Designing a minibinder against a ProQ/FinO domain protein

The starting design is a 65-residue helical minibinder with no reliably predicted position on its target, a ProQ/FinO domain-containing protein from Methylophilaceae. All structures and binding changes here are computed, not observed.

Target sequence: MGLEKLAELKKQLAEEIKQKQPAKPAKPKNTARVDPVVLIIGKLQKFYPKAFPKNPIPKVPLKIGVLEDLQARSEEIGISKEDLQLAIKTWCKSSRYWQACKEGANRLDLDGNPDGVVEAAGAAHARGMVRKQAKPKQTSPE

Starting design: SESFVFEFFWNPERYRRLVRYFKIIFKRYGKAAARAAARAMGISEDDWLDLLIDVVDEIEEEEAQ

Predicted complex (target, then binder):
Amino acid sequence: MGLEKLAELKKQLAEEIKQKQPAKPAKPKNTARVDPVVLIIGKLQKFYPKAFPKNPIPKVPLKIGVLEDLQARSEEIGISKEDLQLAIKTWCKSSRYWQACKEGANRLDLDGNPDGVVEAAGAAHARGMVRKQAKPKQTSPE
Amino acid sequence: SESFVFEFFWNPERYRRLVRYFKIIFKRYGKAAARAAARAMGISEDDWLDLLIDVVDEIEEEEAQ
């Protein structure tokens, strides 16, 4: 067990209990039930704002292999490799991501540096993804 | 309906108001109510996740003040 951070946390909790003896009152928790991937993406936007720009700055095509680059920094940024994989998958589900994937557009690494380009096949795939999200679901009989 | 969401995403002032609108619902009624409201406005599940990231960011910034 890498216990130094856990031991420090236990010390802080013990000091708070000694300092004050409150039953923790029930407090409104606004973000307690948020899917962890939402919080993780918010952190990625703070760590790597050029790769994960906040709205209304448009999304950018990402470097092939950007997930592996992130996972190599997993301990540094405090996010598990599994959570990073889910975050990238979720980020790339957005129609706004695929709208950025035009043929010839630079792909960017985590620091915002060009690394590769969107090829014709990738741009065609991206157009298909955008069309799927633009289609009304009202054609489903339900 | 889908045009409405895309128009809001391209206009920074309107987008900020959309984020604040869902922040109020989220804080008052929780995530499920906010998602249902988004669905009723025709916001796709993928666009909802983008919007939710910004809503949560604004809540966290507000609570850190």
């Amino acid at each position: 067990m890498g216990l130094e951070k856990l031991a420090e946390l236990k010390k802080q909790l013990a000091e708070e209990i000694k300092q004050k003896q409150p039953a923790k009152p029930a407090k409104p928790k606004n973000t307690a039930r948020v899917d962890p991937v939402v919080l993780i993406i918010g952190k990625l936007q703070k760590f790597y704002p050029k790769a994960f720009p906040k709205n209304p700055i448009p999304k950018v095509p990402l470097k092939i292999g950007v997930l592996e680059d992130l996972q190599a920094r997993s301990e540094e940024i405090g996010i598990s490799k599994e959570d990073l994989q889910l975050a990238i998958k979720t980020w790339c589900k957005s129609s706004r991501y695929w709208q950025a994937c035009k043929e010839g557009a630079n792909r960017l690494d985590l620091d915002g540096n060009p690394d590769g380009v969107v090829e014709a096949a990738g741009a065609a795939h991206a157009r298909g993804m955008v069309r799927k999200q633009a289609k009304p679901k009202q054609t489903s009989p339900e | 309906s889908e045009s409405f969401v895309f128009e809001f995403f391209w206009n920074p002032e309107r987008y900020r108001r959309l984020v604040r609108y869902f922040k109020i619902i989220f804080k008052r009624y929780g995530k499920a109510a906010a998602r249902a409201a988004a669905r009723a406005m025709g916001i796709s599940e993928d666009d909802w996740l983008d919007l939710l990231i910004d809503v949560v960011d604004e809540i966290e910034e507000e609570e850190a003040q």

Each candidate is made from, and compared with, the current lead, which at first is the starting design. Swapped residues always belong to the binder.

1. Problem: Glu2 lies in the opening loop, with no dependable contacts. Briefly, what is predicted for Glu2→Asp and binding? Solution: No real effect, so the lead stays. Asp2 keeps the negative charge and finds no lasting partner on the target.

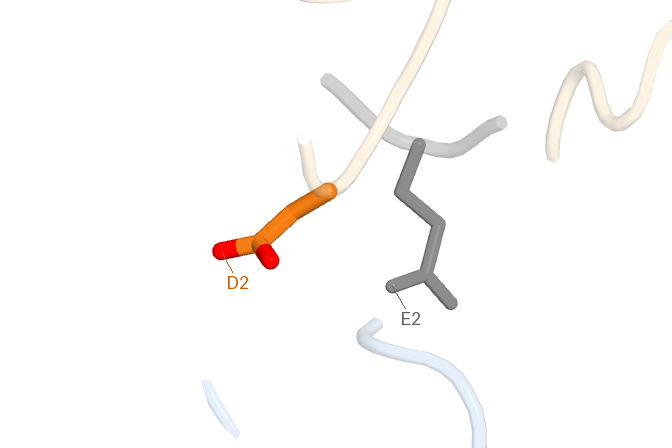
Glu2→Asp, with the old side chain gray and the new one orange; target residues, blue in the close-ups, are too distant to appear here. These views use one predicted model apiece and draw its polar contacts as dashes; the text counts only contacts that most of the models share.

2. Problem: Glu60 and Glu63 lie in helix 4 of the still unplaced binder. Is predicted binding tighter or looser after Glu60→Gln and Glu63→Gln? Solution: Neither, really, and the lead stays. Removing both charges leaves the pose uncertain.

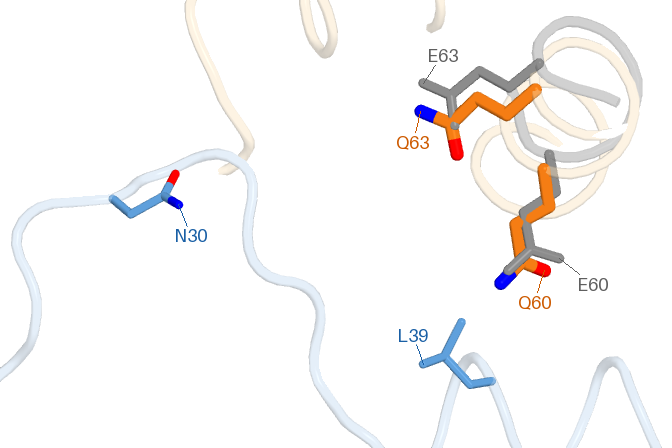
Glu60→Gln and Glu63→Gln, with target Asn30 and Leu39.

3. Problem: Phe6 in helix 1 and Lys31 in helix 3 have no established partners. Do Phe6→Glu and Lys31→Phe reduce predicted binding? Solution: No, they increase it, and this candidate becomes the lead. Glu6 grazes target Arg96, while Phe31 brushes target Arg33 and Val34. Adding an acid and removing a base may suit this positively charged surface, but neither swap can be credited alone.

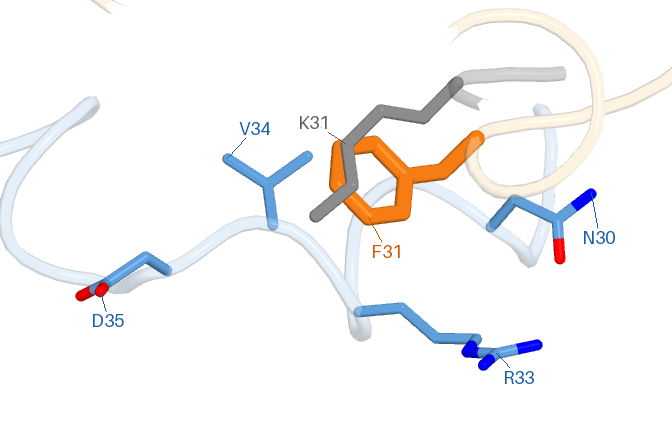
Lys31→Phe, with target Asn30, Arg33, Val34 and Asp35.

4. Problem: Leu52 in helix 4 rests against target Val38. Would Leu52→Ile tighten or loosen the modelled grip? Solution: Loosen it, so the swap is dropped. Ile52 still meets Val38, but the pose shifts, and binder Asp50 trades a hydrogen bond to target Ser94 for a salt bridge to Arg96. Isoleucine branches closer to the backbone and may fit less comfortably.

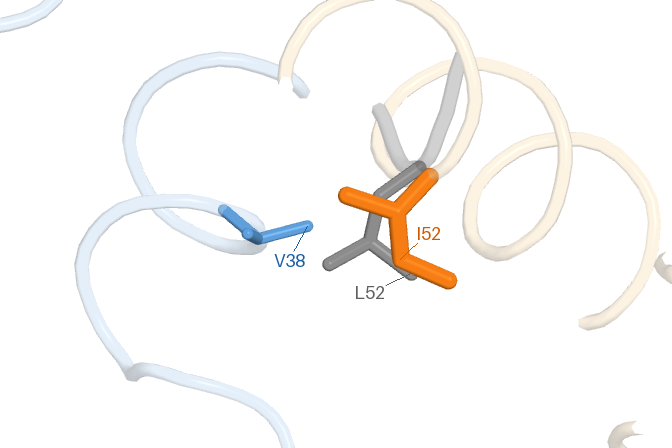
Leu52→Ile, with target Val38.

5. Problem: Phe9 in helix 1 leans on target Arg96. Should I expect Phe9→Leu to boost binding? Solution: Yes, a boost is predicted, giving a new lead. Leu9 lies against both target Asn55 and Arg96. As the binder resettles, its Ser1 forms a backbone hydrogen bond to Arg96, its Val5 packs against Arg96, and its Leu52 reaches target Val34. The smaller side chain probably allows a closer fit.

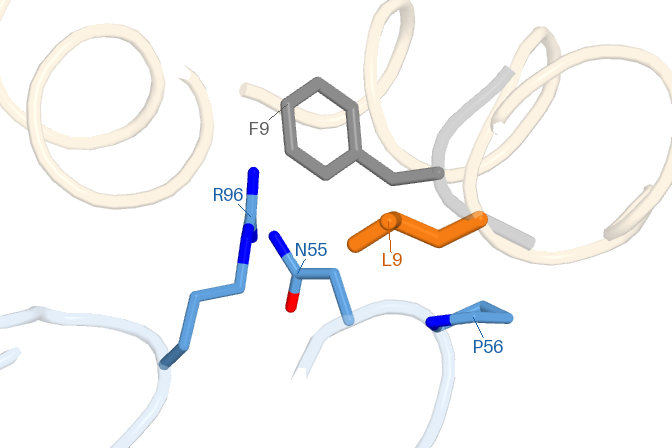
Phe9→Leu, with target Asn55, Pro56 and Arg96.

6. Problem: Val56 in helix 4 nestles among target Thr31, Val34 and Val38. What does Val56→Glu do to computed binding? Solution: It impairs it severely, and the lead stays. Glu56 retains only Val34, and binder Phe26 loses target Thr31, although binder Glu60 gains a salt bridge to target Lys46. A charge is probably costly in this largely nonpolar patch.

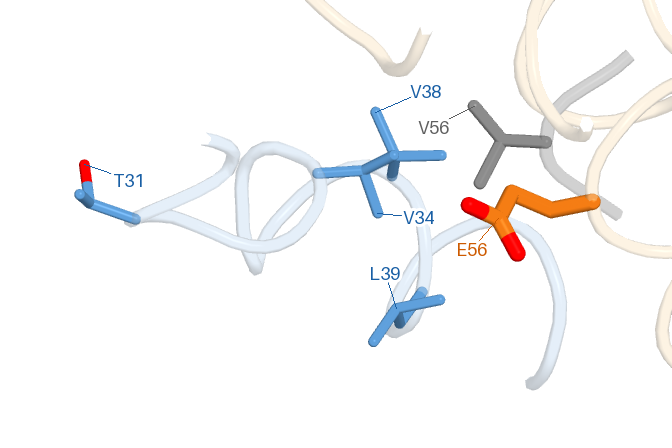
Val56→Glu, with target Thr31, Val34, Val38 and Leu39.

7. Problem: Leu9 sits against target Asn55 and Arg96. Is binding expected to be tighter or looser after Leu9→Met? Solution: Looser, so leucine stays. Met9 keeps both partners, but the binder moves. Despite new polar contacts, its Ser1 loses target Arg96 and its Leu52 loses target Val34. Compact, branched leucine seems to seat the helix better than either flexible methionine or bulky phenylalanine.

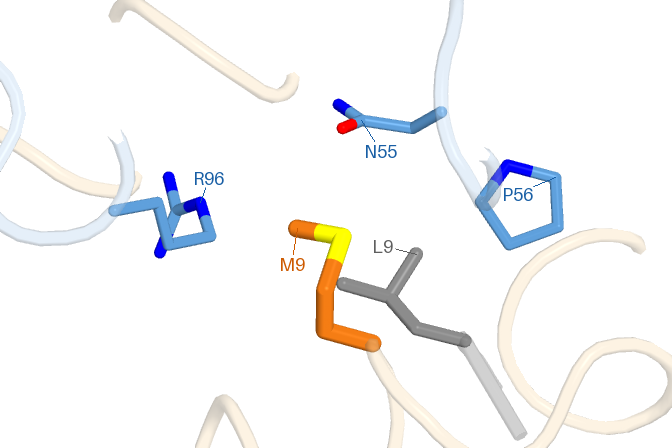
Leu9→Met, with target Asn55, Pro56 and Arg96.

8. Problem: Pro12 in helix 2 packs against target Pro56. Does Pro12→Tyr reduce predicted binding? Solution: Yes, sharply, and the swap is discarded. Tyr12 still touches Pro56, but binder Ser1 and Val5 lose target Arg96, and binder Leu9 loses target Asn55. Proline's small, rigid ring may help position the neighboring helix 1.

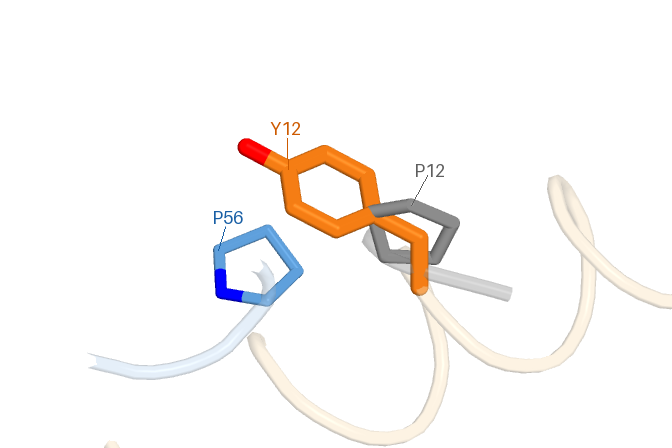
Pro12→Tyr, with target Pro56.

9. Problem: Ser1 in the opening loop makes a backbone hydrogen bond to target Arg96, and Leu52 contacts target Val34 and Val38. Would Ser1→Leu with Leu52→Gly tighten or loosen the modelled grip? Solution: Loosen it greatly, so neither is kept. Leu1 has no steady partner, Gly52 hardly reaches Val38, and binder Asp46 loses its hydrogen bond to target Ser95. Glycine removes packing and tends to destabilize helices, a plausible cause, though the two swaps cannot be separated.

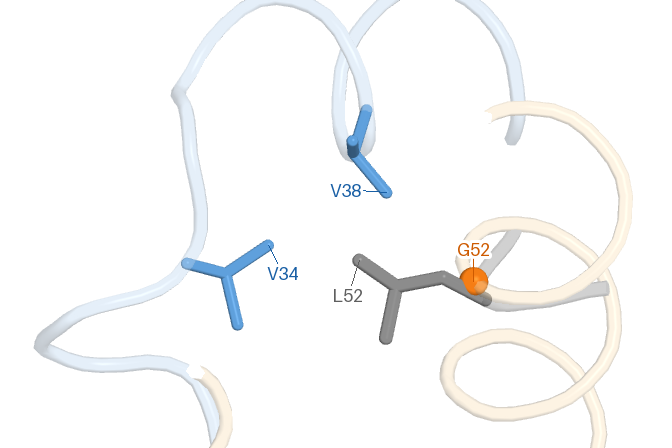
Leu52→Gly, with target Val34 and Val38.

10. Problem: Phe4 in helix 1 only skims target Arg96. Should I expect Phe4→Tyr to boost binding? Solution: No, a decline is predicted, and the lead stays. Tyr4 holds no steady contact. In the shifted pose, binder Ser1 loses Arg96 and binder Leu52 loses target Val34, while hydrogen bonds form elsewhere. The contacts do not show why one added hydroxyl has this effect.

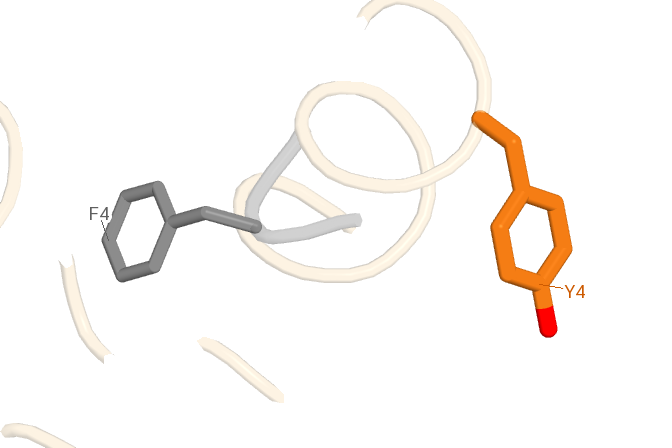
Phe4→Tyr, with no target residue near enough to draw.

11. Problem: Phe31 in helix 3 now rests on target Val34. Briefly, how does Phe31→Gln affect computed binding? Solution: It improves it, and this candidate takes the lead. Gln31 only brushes target Arg33 and Val34. Binder Glu60 gains packing and a hydrogen bond with target Thr31, and binder Glu61 pairs with target Lys46, while binder Ser1, Val5 and Phe26 lose contacts. Replacing the ring may let helix 4 settle more favorably.

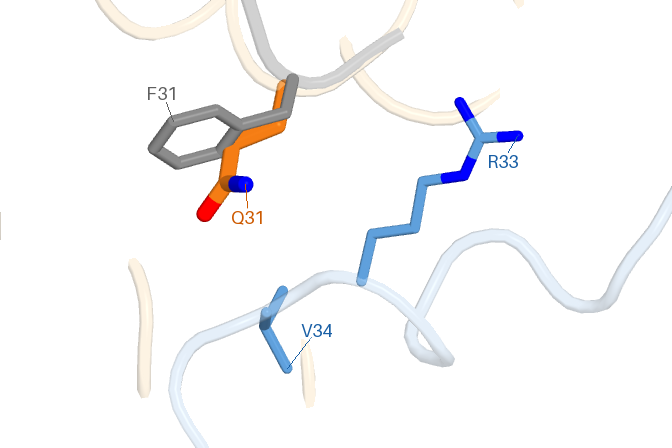
Phe31→Gln, with target Arg33 and Val34.

12. Problem: Tyr15 in helix 2 lies against target Asn55. Is predicted binding tighter or looser after Tyr15→Lys? Solution: Much looser, so tyrosine stays. Lys15 still packs there and even hydrogen-bonds to the Asn55 backbone, but binder Leu9 loses both Asn55 and target Arg96. The aromatic ring may support that cluster, and a positive charge may be unwelcome near target Lys54.

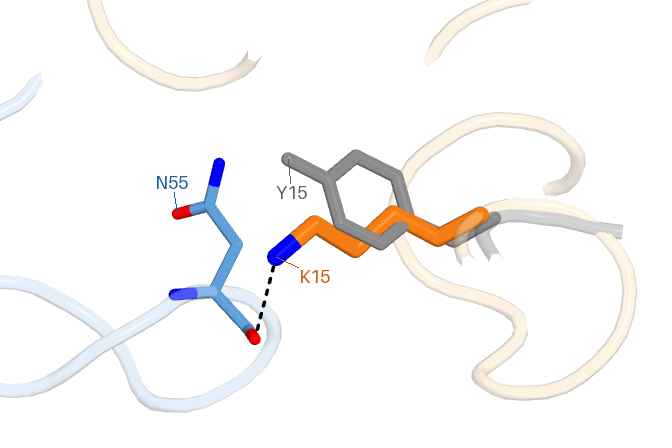
Tyr15→Lys, with target Asn55.

13. Problem: Trp10 in helix 1 has no lasting contact with the target. Does Trp10→Arg reduce predicted binding? Solution: No, it increases it, making this the lead. Arg10 has no steady partner either, and the pose shifts, costing binder Glu61 its salt bridge to target Lys46. The contacts leave this gain unexplained.

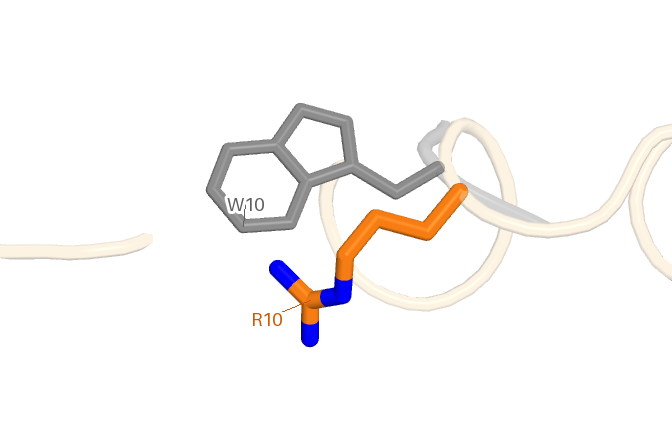
Trp10→Arg, with no target residue close enough to show.

14. Problem: Glu60 in helix 4 hydrogen-bonds to target Thr31. Would Glu60→Gln tighten or loosen the modelled grip? Solution: Neither, likely, so the lead is unchanged. After a shift in pose, Gln60 merely grazes target Thr31, Leu39 and Lys46. The charge and hydrogen bond at this position appear dispensable.

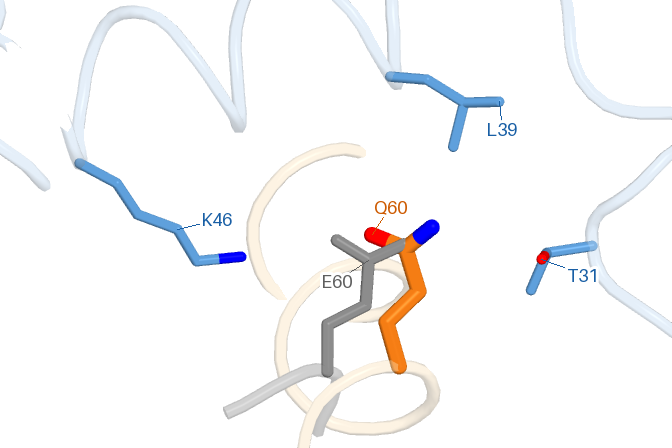
Glu60→Gln, with target Thr31, Leu39 and Lys46.

15. Problem: Pro12 still sits against target Pro56. Should I expect Pro12→Asn to boost binding? Solution: No, expect a steep decline; proline stays. Asn12 scarcely touches Pro56, and binder Asp54 loses its salt bridge to target Lys54, though polar contacts form elsewhere. Since both a large aromatic and a small polar replacement fare badly, proline's shape and backbone rigidity probably matter.

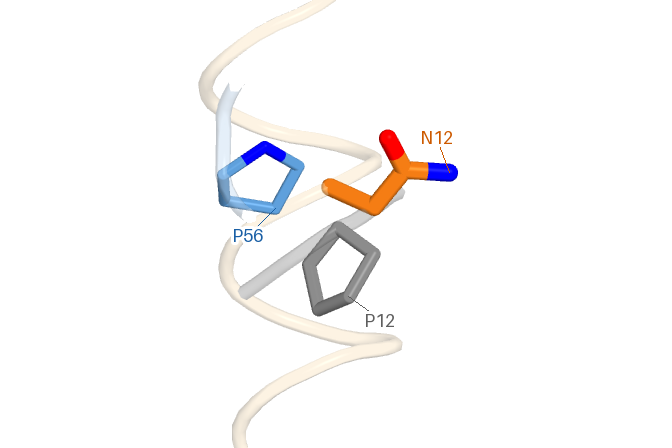
Pro12→Asn, with target Pro56.

16. Problem: In helix 4, Asp46 hydrogen-bonds to the backbone of target Ser95, and Glu60 to target Thr31. What do Asp46→Pro and Glu60→Lys do to computed binding? Solution: They impair it badly, and both are dropped. Pro46 meets target Lys93, while Lys60 just brushes target Leu39. Binder Asp47 and Asp54 lose their salt bridges to target Arg96 and Lys54. Proline may distort the helix, and lysine may repel this basic surface; either or both could be responsible.

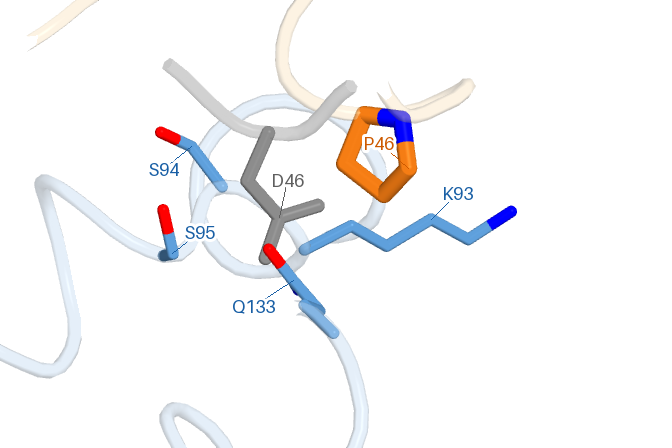
Asp46→Pro, with target Lys93, Ser94, Ser95 and Gln133.

The best design overall is candidate 13, which carries Phe6→Glu, Phe9→Leu, Trp10→Arg and Lys31→Gln (by way of Phe). Its predicted binding is far better than the starting design's, and its modelled interface is confident.

Final design: SESFVEEFLRNPERYRRLVRYFKIIFKRYGQAAARAAARAMGISEDDWLDLLIDVVDEIEEEEAQ

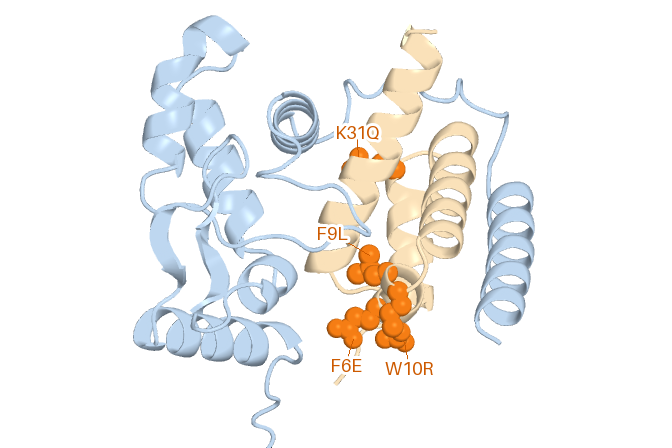
The whole final complex, with the target pale blue, the binder pale orange and side chains that differ from the start as orange spheres.

What does this target want? The predictions favor nonpolar packing flanked by acids. On helix 4, binder Leu52, Ile53 and Val56 cover target Val38 and its neighbors, with leucine preferred to isoleucine at 52 and valine to glutamate at 56. Around target Asn55, Pro56 and Arg96, they favor leucine at binder position 9, proline at 12 and aromatic tyrosine at 15.

Acids on the binder answer the target's basic residues: Glu6 and Asp47 pair with Arg96, Asp50 with Lys59, Asp54 with Lys54, and Asp57 with Lys46 and Lys54. None of these acids is tested alone, nor is the packing of binder Tyr21, Ile25 and Met41 on the target's first helix. At the margins, the predictions prefer binder Phe4, Arg10 and Gln31, and accept Glu or Gln at 60.

The predictions argue against charge at binder position 56, lysine at 15, replacing Pro12 and, less certainly, glycine or proline in helix 4. A new salt bridge or hydrogen bond is not enough by itself, since many candidates gain one while their predicted binding falls.